Engineer: The target is a bacterial HotDog ACOT-type domain-containing protein, or possibly one domain of it: MAELMLPAQANPAGFVHGGELMKMMDNAAGVAAARHSHTNVVTVLVNDIHFMHPVMVGSLVLINAHITYVRRSSMEVRVEVETEHISEEKRVKALTAYYTMVAVDEQGRPVEVPPLTVYTEEEIRLFKEGQERYEARKRQQK

The starting design is an 88-residue minibinder: GPRYKVGEELADSYKSLSLKQHYLILPEGYIEIAVEPREDGGYRVVLRFSARYSDREIELSLDGVKSAEEVDEIVDEMVDEILREISQ

Where do they meet?

Analyst: Every structure and effect on binding here is a model's prediction, with no assay behind it. The binder's first strand pairs, backbone to backbone, with the target's stretch from Gly58 to Ile67. On one face, binder Leu19, Gln21 and Tyr23 reach a target helix bearing Met24, Ala28 and Val31. On the other, binder Lys20, His22 and Leu24 lie against target Asn64, Leu62 and Leu60. This design is the incumbent until a mutant beats it.

Engineer: What does K20N do in the binder?

Analyst: It gives a large predicted loss. Binder Lys20 rests against target Asn64, and with asparagine the binder has no reliable placement. Asparagine is shorter and less suited to strands, which may weaken the pairing.

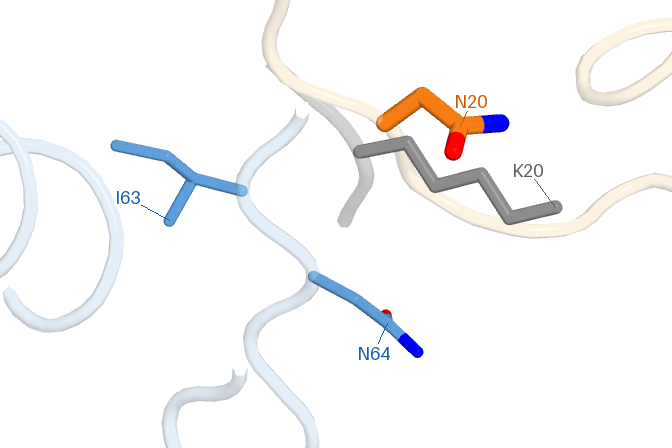
K20N laid onto the incumbent's pose, with the old side chain gray, the new one orange, and target Ile63 and Asn64 blue. Only one of the repeated predictions is pictured each time, with dashes for its possible hydrogen bonds; some don't hold up in repeat predictions, and the text doesn't count them.

Engineer: And S18D?

Analyst: Also a large predicted loss. Binder Ser18, in the loop before the strand, touches target His66 and makes a backbone hydrogen bond to target Arg35. Aspartate might seem a good partner for arginine, but no dependable complex emerges, and the contacts don't say why.

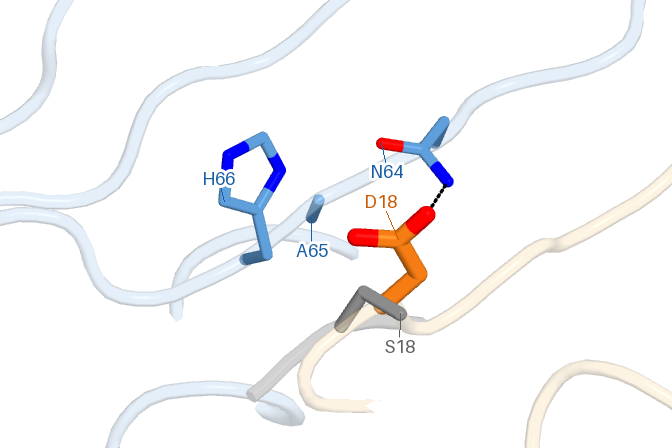
S18D beside target Asn64, Ala65 and His66.

Engineer: How does Y14D+L17R+Y23K fare?

Analyst: The predicted loss is large, and the binding mode becomes uncertain. Binder Tyr14 only grazes target Arg35, but Leu17 packs against target His66, Leu116 and Glu123, and Tyr23 against target Met24 and Ile63. Putting charges at those two packed positions is plausibly costly, though no replacement is isolated.

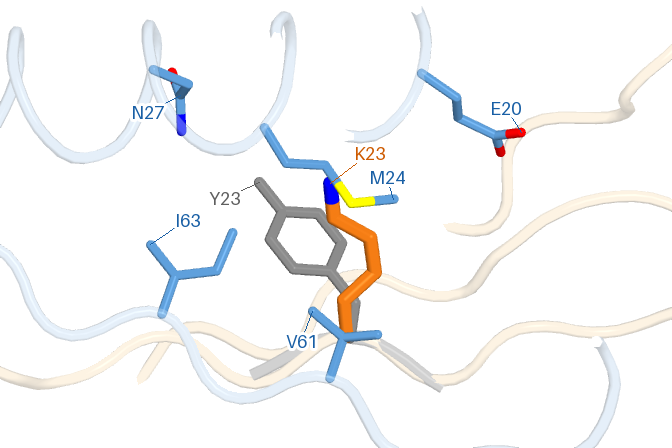
Y23K on the incumbent's pose, near target Met24, Asn27, Val61 and Ile63.

Engineer: What about P27L?

Analyst: A large predicted loss. Binder Pro27 sits in the loop after the strand, against target Val57. Leucine is also nonpolar, yet the mutant finds no convincing position, so proline's restraint on the backbone may be what matters.

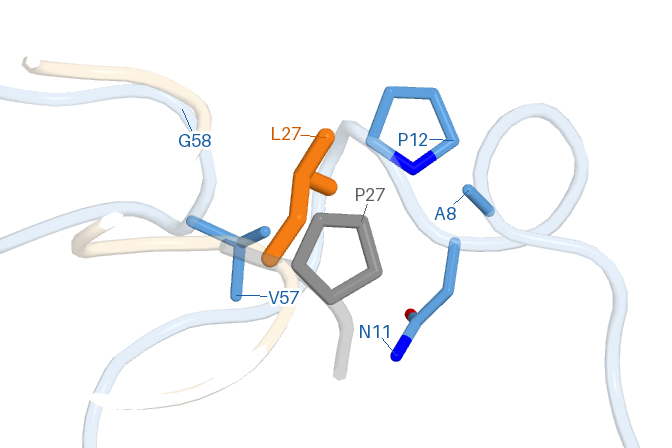
P27L on the incumbent's pose, near target Pro12, Val57 and Gly58.

Engineer: What comes of L24V?

Analyst: That brings a large predicted loss. Binder Leu24 lies across from target Leu60, and with valine the docking is uncertain. Valine generally suits strands, so its shorter reach or different branching is the likelier problem.

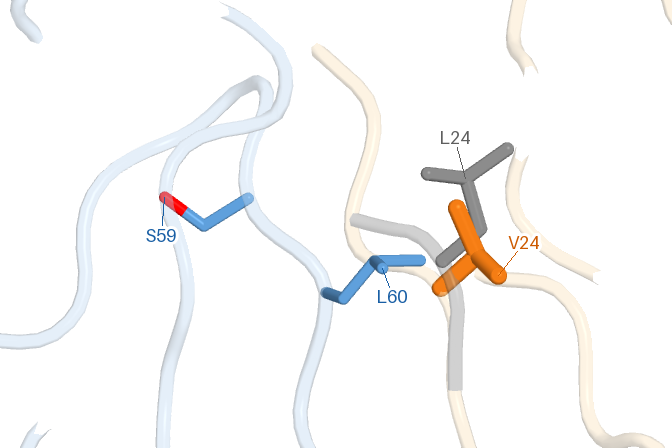
L24V on the incumbent's pose, beside target Ser59 and Leu60.

Engineer: How does K15M+L17F+Q21H compare?

Analyst: It is a predicted loss. Binder Phe17 keeps leucine's backbone pairing with target Ile67 and its packing against Leu116 and Glu123, but drops target His66. Binder His21, like glutamine, touches target Ala28 and pairs with Ile63. Binder Met15 has no steady contact, where lysine had a backbone hydrogen bond to target Arg35. Target Leu60 also trades binder Val6 for His22. The missing contacts may explain the decline, but the replacements can't be separated.

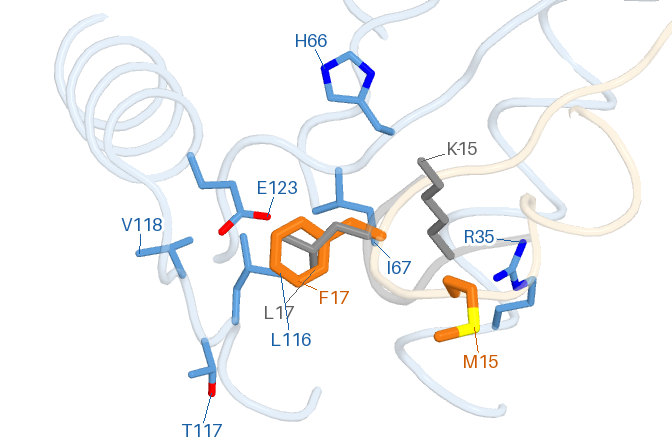
L17F and K15M with target Arg35, His66, Ile67, Leu116 and Glu123.

Engineer: What happens with L19P?

Analyst: A large loss is predicted. Binder Leu19 covers target Ala28 and Val31 while its backbone bonds to target Ala65. Proline lacks the amide hydrogen used in strand pairing and tends to distort strands, probably why this mutant has no trustworthy placement.

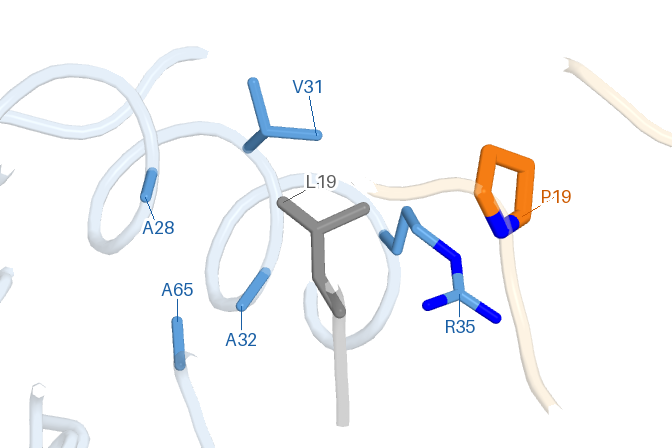
L19P on the incumbent's pose, near target Ala28, Val31 and Ala65.

Engineer: And S18Y+Q21I+H22F?

Analyst: Together they give a large predicted loss. In the incumbent, binder Ser18, Gln21 and His22 meet target His66, Ala28 and Leu62, respectively. Both faces of the strand change at once, and without a credible new complex the cause stays open.

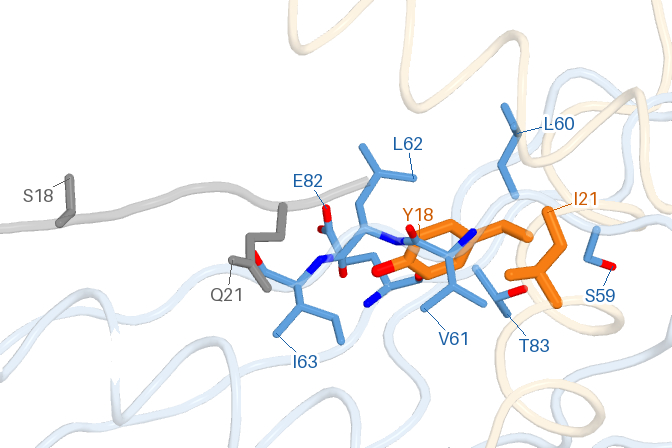
S18Y and Q21I on the incumbent's pose, with target Leu60, Val61, Leu62 and Ile63.

Engineer: Where does I25Y land?

Analyst: At a large predicted loss. Binder Ile25 nestles among target Val16, Val57, Ser59 and Val61, with backbone bonds to target Gly58 and Ser59. Tyrosine leaves the binding mode unresolved, suggesting that this mostly nonpolar niche has no room for a long ring with a polar tip.

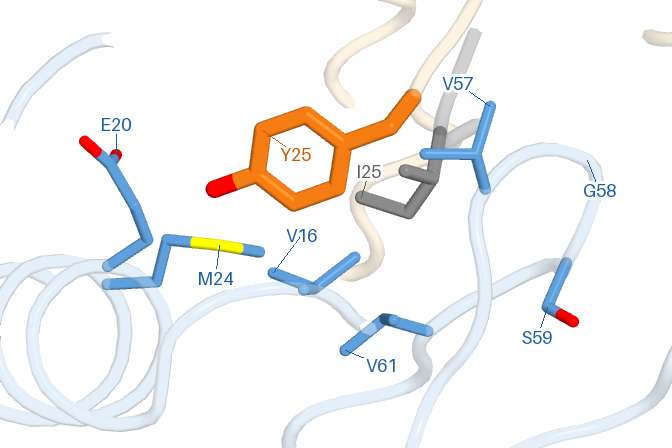
I25Y among target Val16, Val57, Ser59 and Val61.

Engineer: What does Y14F+L17T+Y23S give?

Analyst: A large predicted loss, with no settled arrangement. The replacement in the binder's helix, at 14, only removes a hydroxyl. The other two shrink side chains that cover target Leu116, Met24 and Ile63, so lost packing is a reasonable guess for the combined effect.

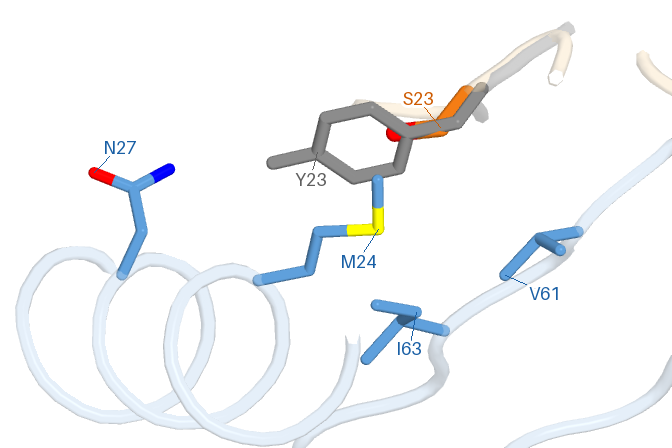
Y23S on the incumbent's pose, near target Met24, Asn27 and Ile63.

Engineer: How about K5A+L19E+Q21F?

Analyst: Here too the predicted loss is large, and the docking is unreliable. Binder Lys5 only brushes target Leu60 and Ile86. Glu19 would bring a charge to target Ala28 and Val31, where leucine sits, and Phe21 a bulky ring beside it. Either could hurt, but neither is tested alone.

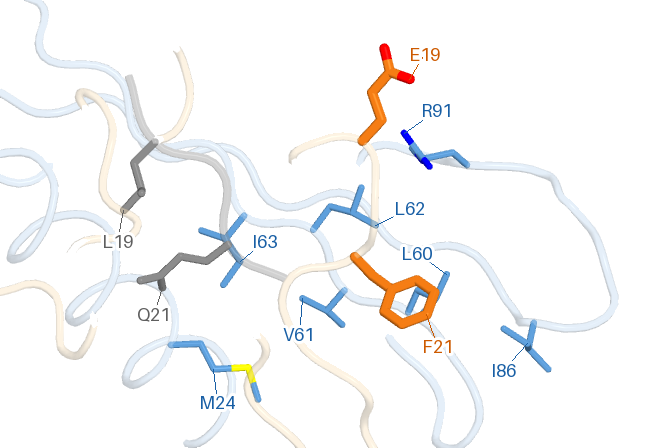
L19E and Q21F on the incumbent's pose, with target Met24, Leu60, Leu62 and Ile63.

Engineer: And Y23I by itself?

Analyst: It produces a large predicted loss. Binder Tyr23 spans target Met24 and Ile63 and pairs with the backbone of target Val61. Isoleucine is hydrophobic and favors strands, yet yields no clear complex. The position seems to need tyrosine's reach, flat ring or hydroxyl.

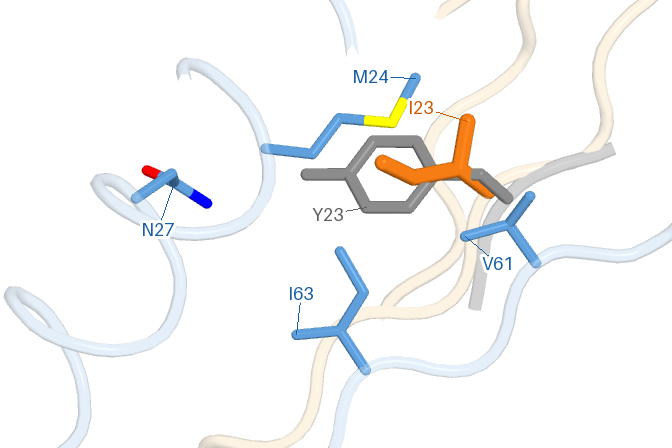
Y23I on the incumbent's pose, near target Met24, Val61 and Ile63.

Engineer: What is the result for L24T?

Analyst: A large predicted loss, again without a firm placement. Threonine, like valine, is short and branches close to the backbone. Both results suggest that leucine's shape suits the contact with target Leu60.

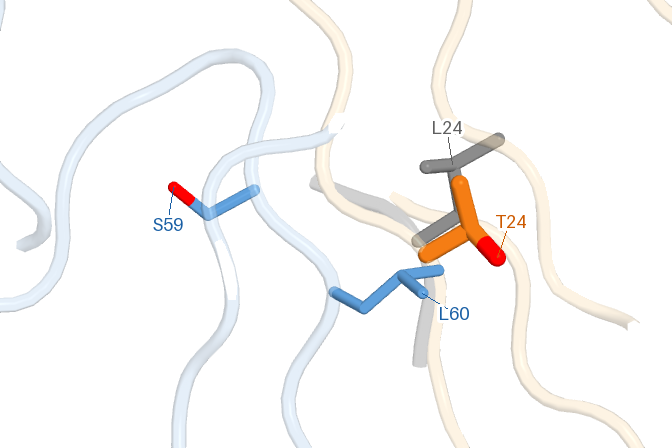
L24T on the incumbent's pose, beside target Ser59 and Leu60.

Engineer: What about Y14E+K15Y+Y23L?

Analyst: This mutant shows a large predicted loss and can't be placed with confidence. It alters two binder helix residues near target Arg35 and removes the ring over target Met24 and Ile63. That fits a need for binder Tyr23, though the helix replacements may contribute.

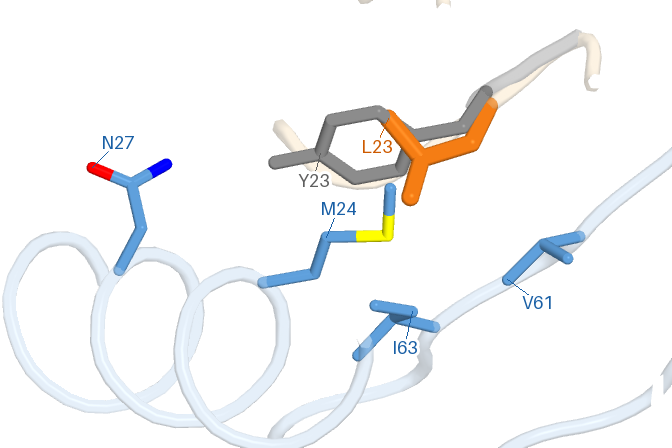
Y23L on the incumbent's pose, near target Met24, Asn27 and Ile63.

Engineer: How does S16V do?

Analyst: It comes out as a large predicted loss. Binder Ser16, in a loop, hardly reaches target Arg35, so contacts don't explain why the docking becomes uncertain. Valine may disfavor the loop's shape.

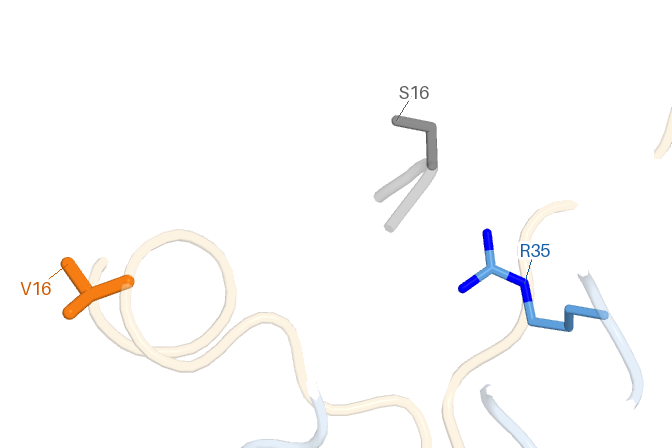
S16V on the incumbent's pose, near target Arg35.

Engineer: And L19H+I25T+Y30N?

Analyst: A large predicted loss, with no dependable complex. Binder Leu19 and Ile25 hold nonpolar patches at opposite ends of the first strand, while Tyr30, on the second, lies against target Glu20 and Met24. Making all three more polar probably weakens packing across the site.

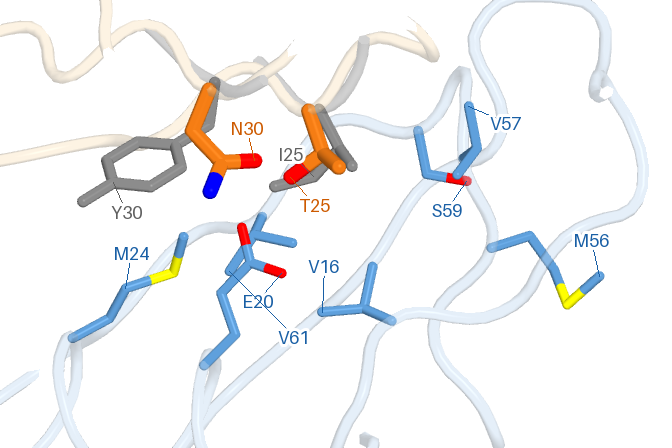
I25T and Y30N on the incumbent's pose, with target Val16, Glu20, Met24 and Val57.

Engineer: What does Q21M do?

Analyst: It gives a large predicted gain and becomes the incumbent. Binder Met21 keeps glutamine's contact with target Ala28 and its backbone pairing with target Ile63, while binder Tyr23 gains a hydrogen bond to target Asn27. Methionine has similar length and flexibility without the polar amide, so it probably sits more comfortably against this nonpolar patch. Histidine, isoleucine and phenylalanine appear here only alongside other replacements, so their own merits are unknown.

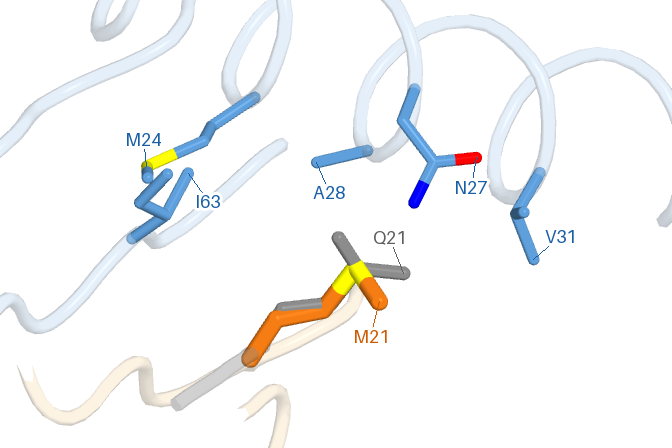
Q21M among target Met24, Asn27, Ala28, Val31 and Ile63.

Engineer: With Met21 carried forward, how does K20Y fare?

Analyst: A large predicted loss. In the incumbent, binder Lys20 only skims target Ile63 and Asn64. The mutant docks differently, with its Tyr20 against target Phe15 and Pro54. The exposed ring may favor a competing arrangement, and lysine stays.

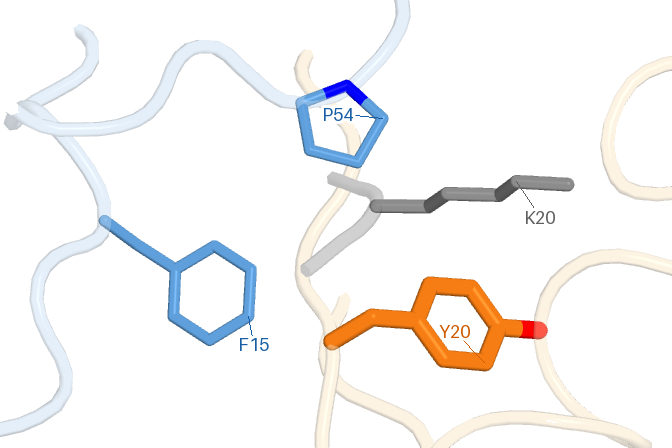
K20Y with the incumbent laid onto the mutant's pose, beside target Phe15 and Pro54.

Engineer: And L17S+S18Y+L19V?

Analyst: That is a predicted gain, and it takes over as incumbent. Binder Ser17 gives up leucine's packing and its backbone pairing with target Ile67, only grazing target Ala65 and His66. Binder Tyr18 lies against target Asn64 and His66, replacing serine's hydrogen bonds to target Arg35 and His66. Binder Val19 stays paired with target Ala65 and shifts its packing from target Ala28 and Val31 to Val31, Ala32 and Arg35. Binder Met21 now reaches target Val31, while binder Lys15 loses its bond to Arg35.

Better packing along the strand may outweigh the lost loop contacts, but no single replacement earns the credit. S18Y also occurs in an earlier losing mutant, so context probably matters.

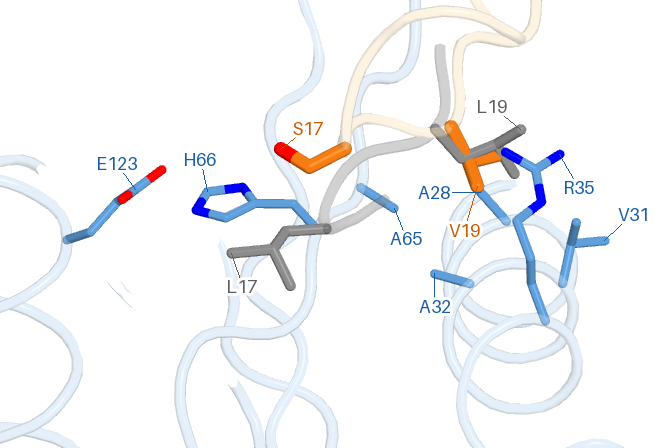
L19V and L17S with target Val31, Ala32, Arg35, Ala65 and His66.

Engineer: Which design is best overall?

Analyst: The one carrying L17S+S18Y+L19V+Q21M, a large predicted gain over the start, with a confidently modelled interface: GPRYKVGEELADSYKSSYVKMHYLILPEGYIEIAVEPREDGGYRVVLRFSARYSDREIELSLDGVKSAEEVDEIVDEMVDEILREISQ

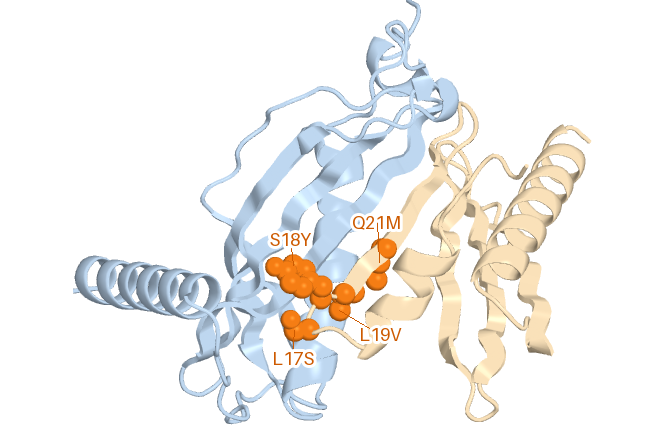
The whole final complex, with the target pale blue, the binder pale orange and the side chains that differ from the start as orange spheres.

Engineer: What does this target want from a binder?

Analyst: The predictions favor an unbroken strand, with binder positions 19, 21, 23 and 25 pairing with the target's backbone between Gly58 and Ala65. Their side chains carry the core: valine or leucine at 19 against target Val31, flexible methionine at 21 over target Ala28, tyrosine at 23 covering target Met24 and bonding to Asn27, and isoleucine at 25 among the target's valines.

Around that core, they favor keeping binder Ser16, Lys20, Leu24 and Pro27, even where contact is light. The best model also sets binder Tyr18 against target His66, His22 against target Leu62, Tyr30 against target Met24 and Tyr4 against target Ile86. Salt bridges join binder Glu9 to target Arg91 and binder Arg52 to target Glu20.

The predictions argue against proline within the binder's strand, aspartate at 18, asparagine or tyrosine at 20, tyrosine at 25, short branched residues at 24, and giving up the tyrosine at 23. Charges in the nonpolar core also look unfavorable, though that evidence comes only from combined replacements.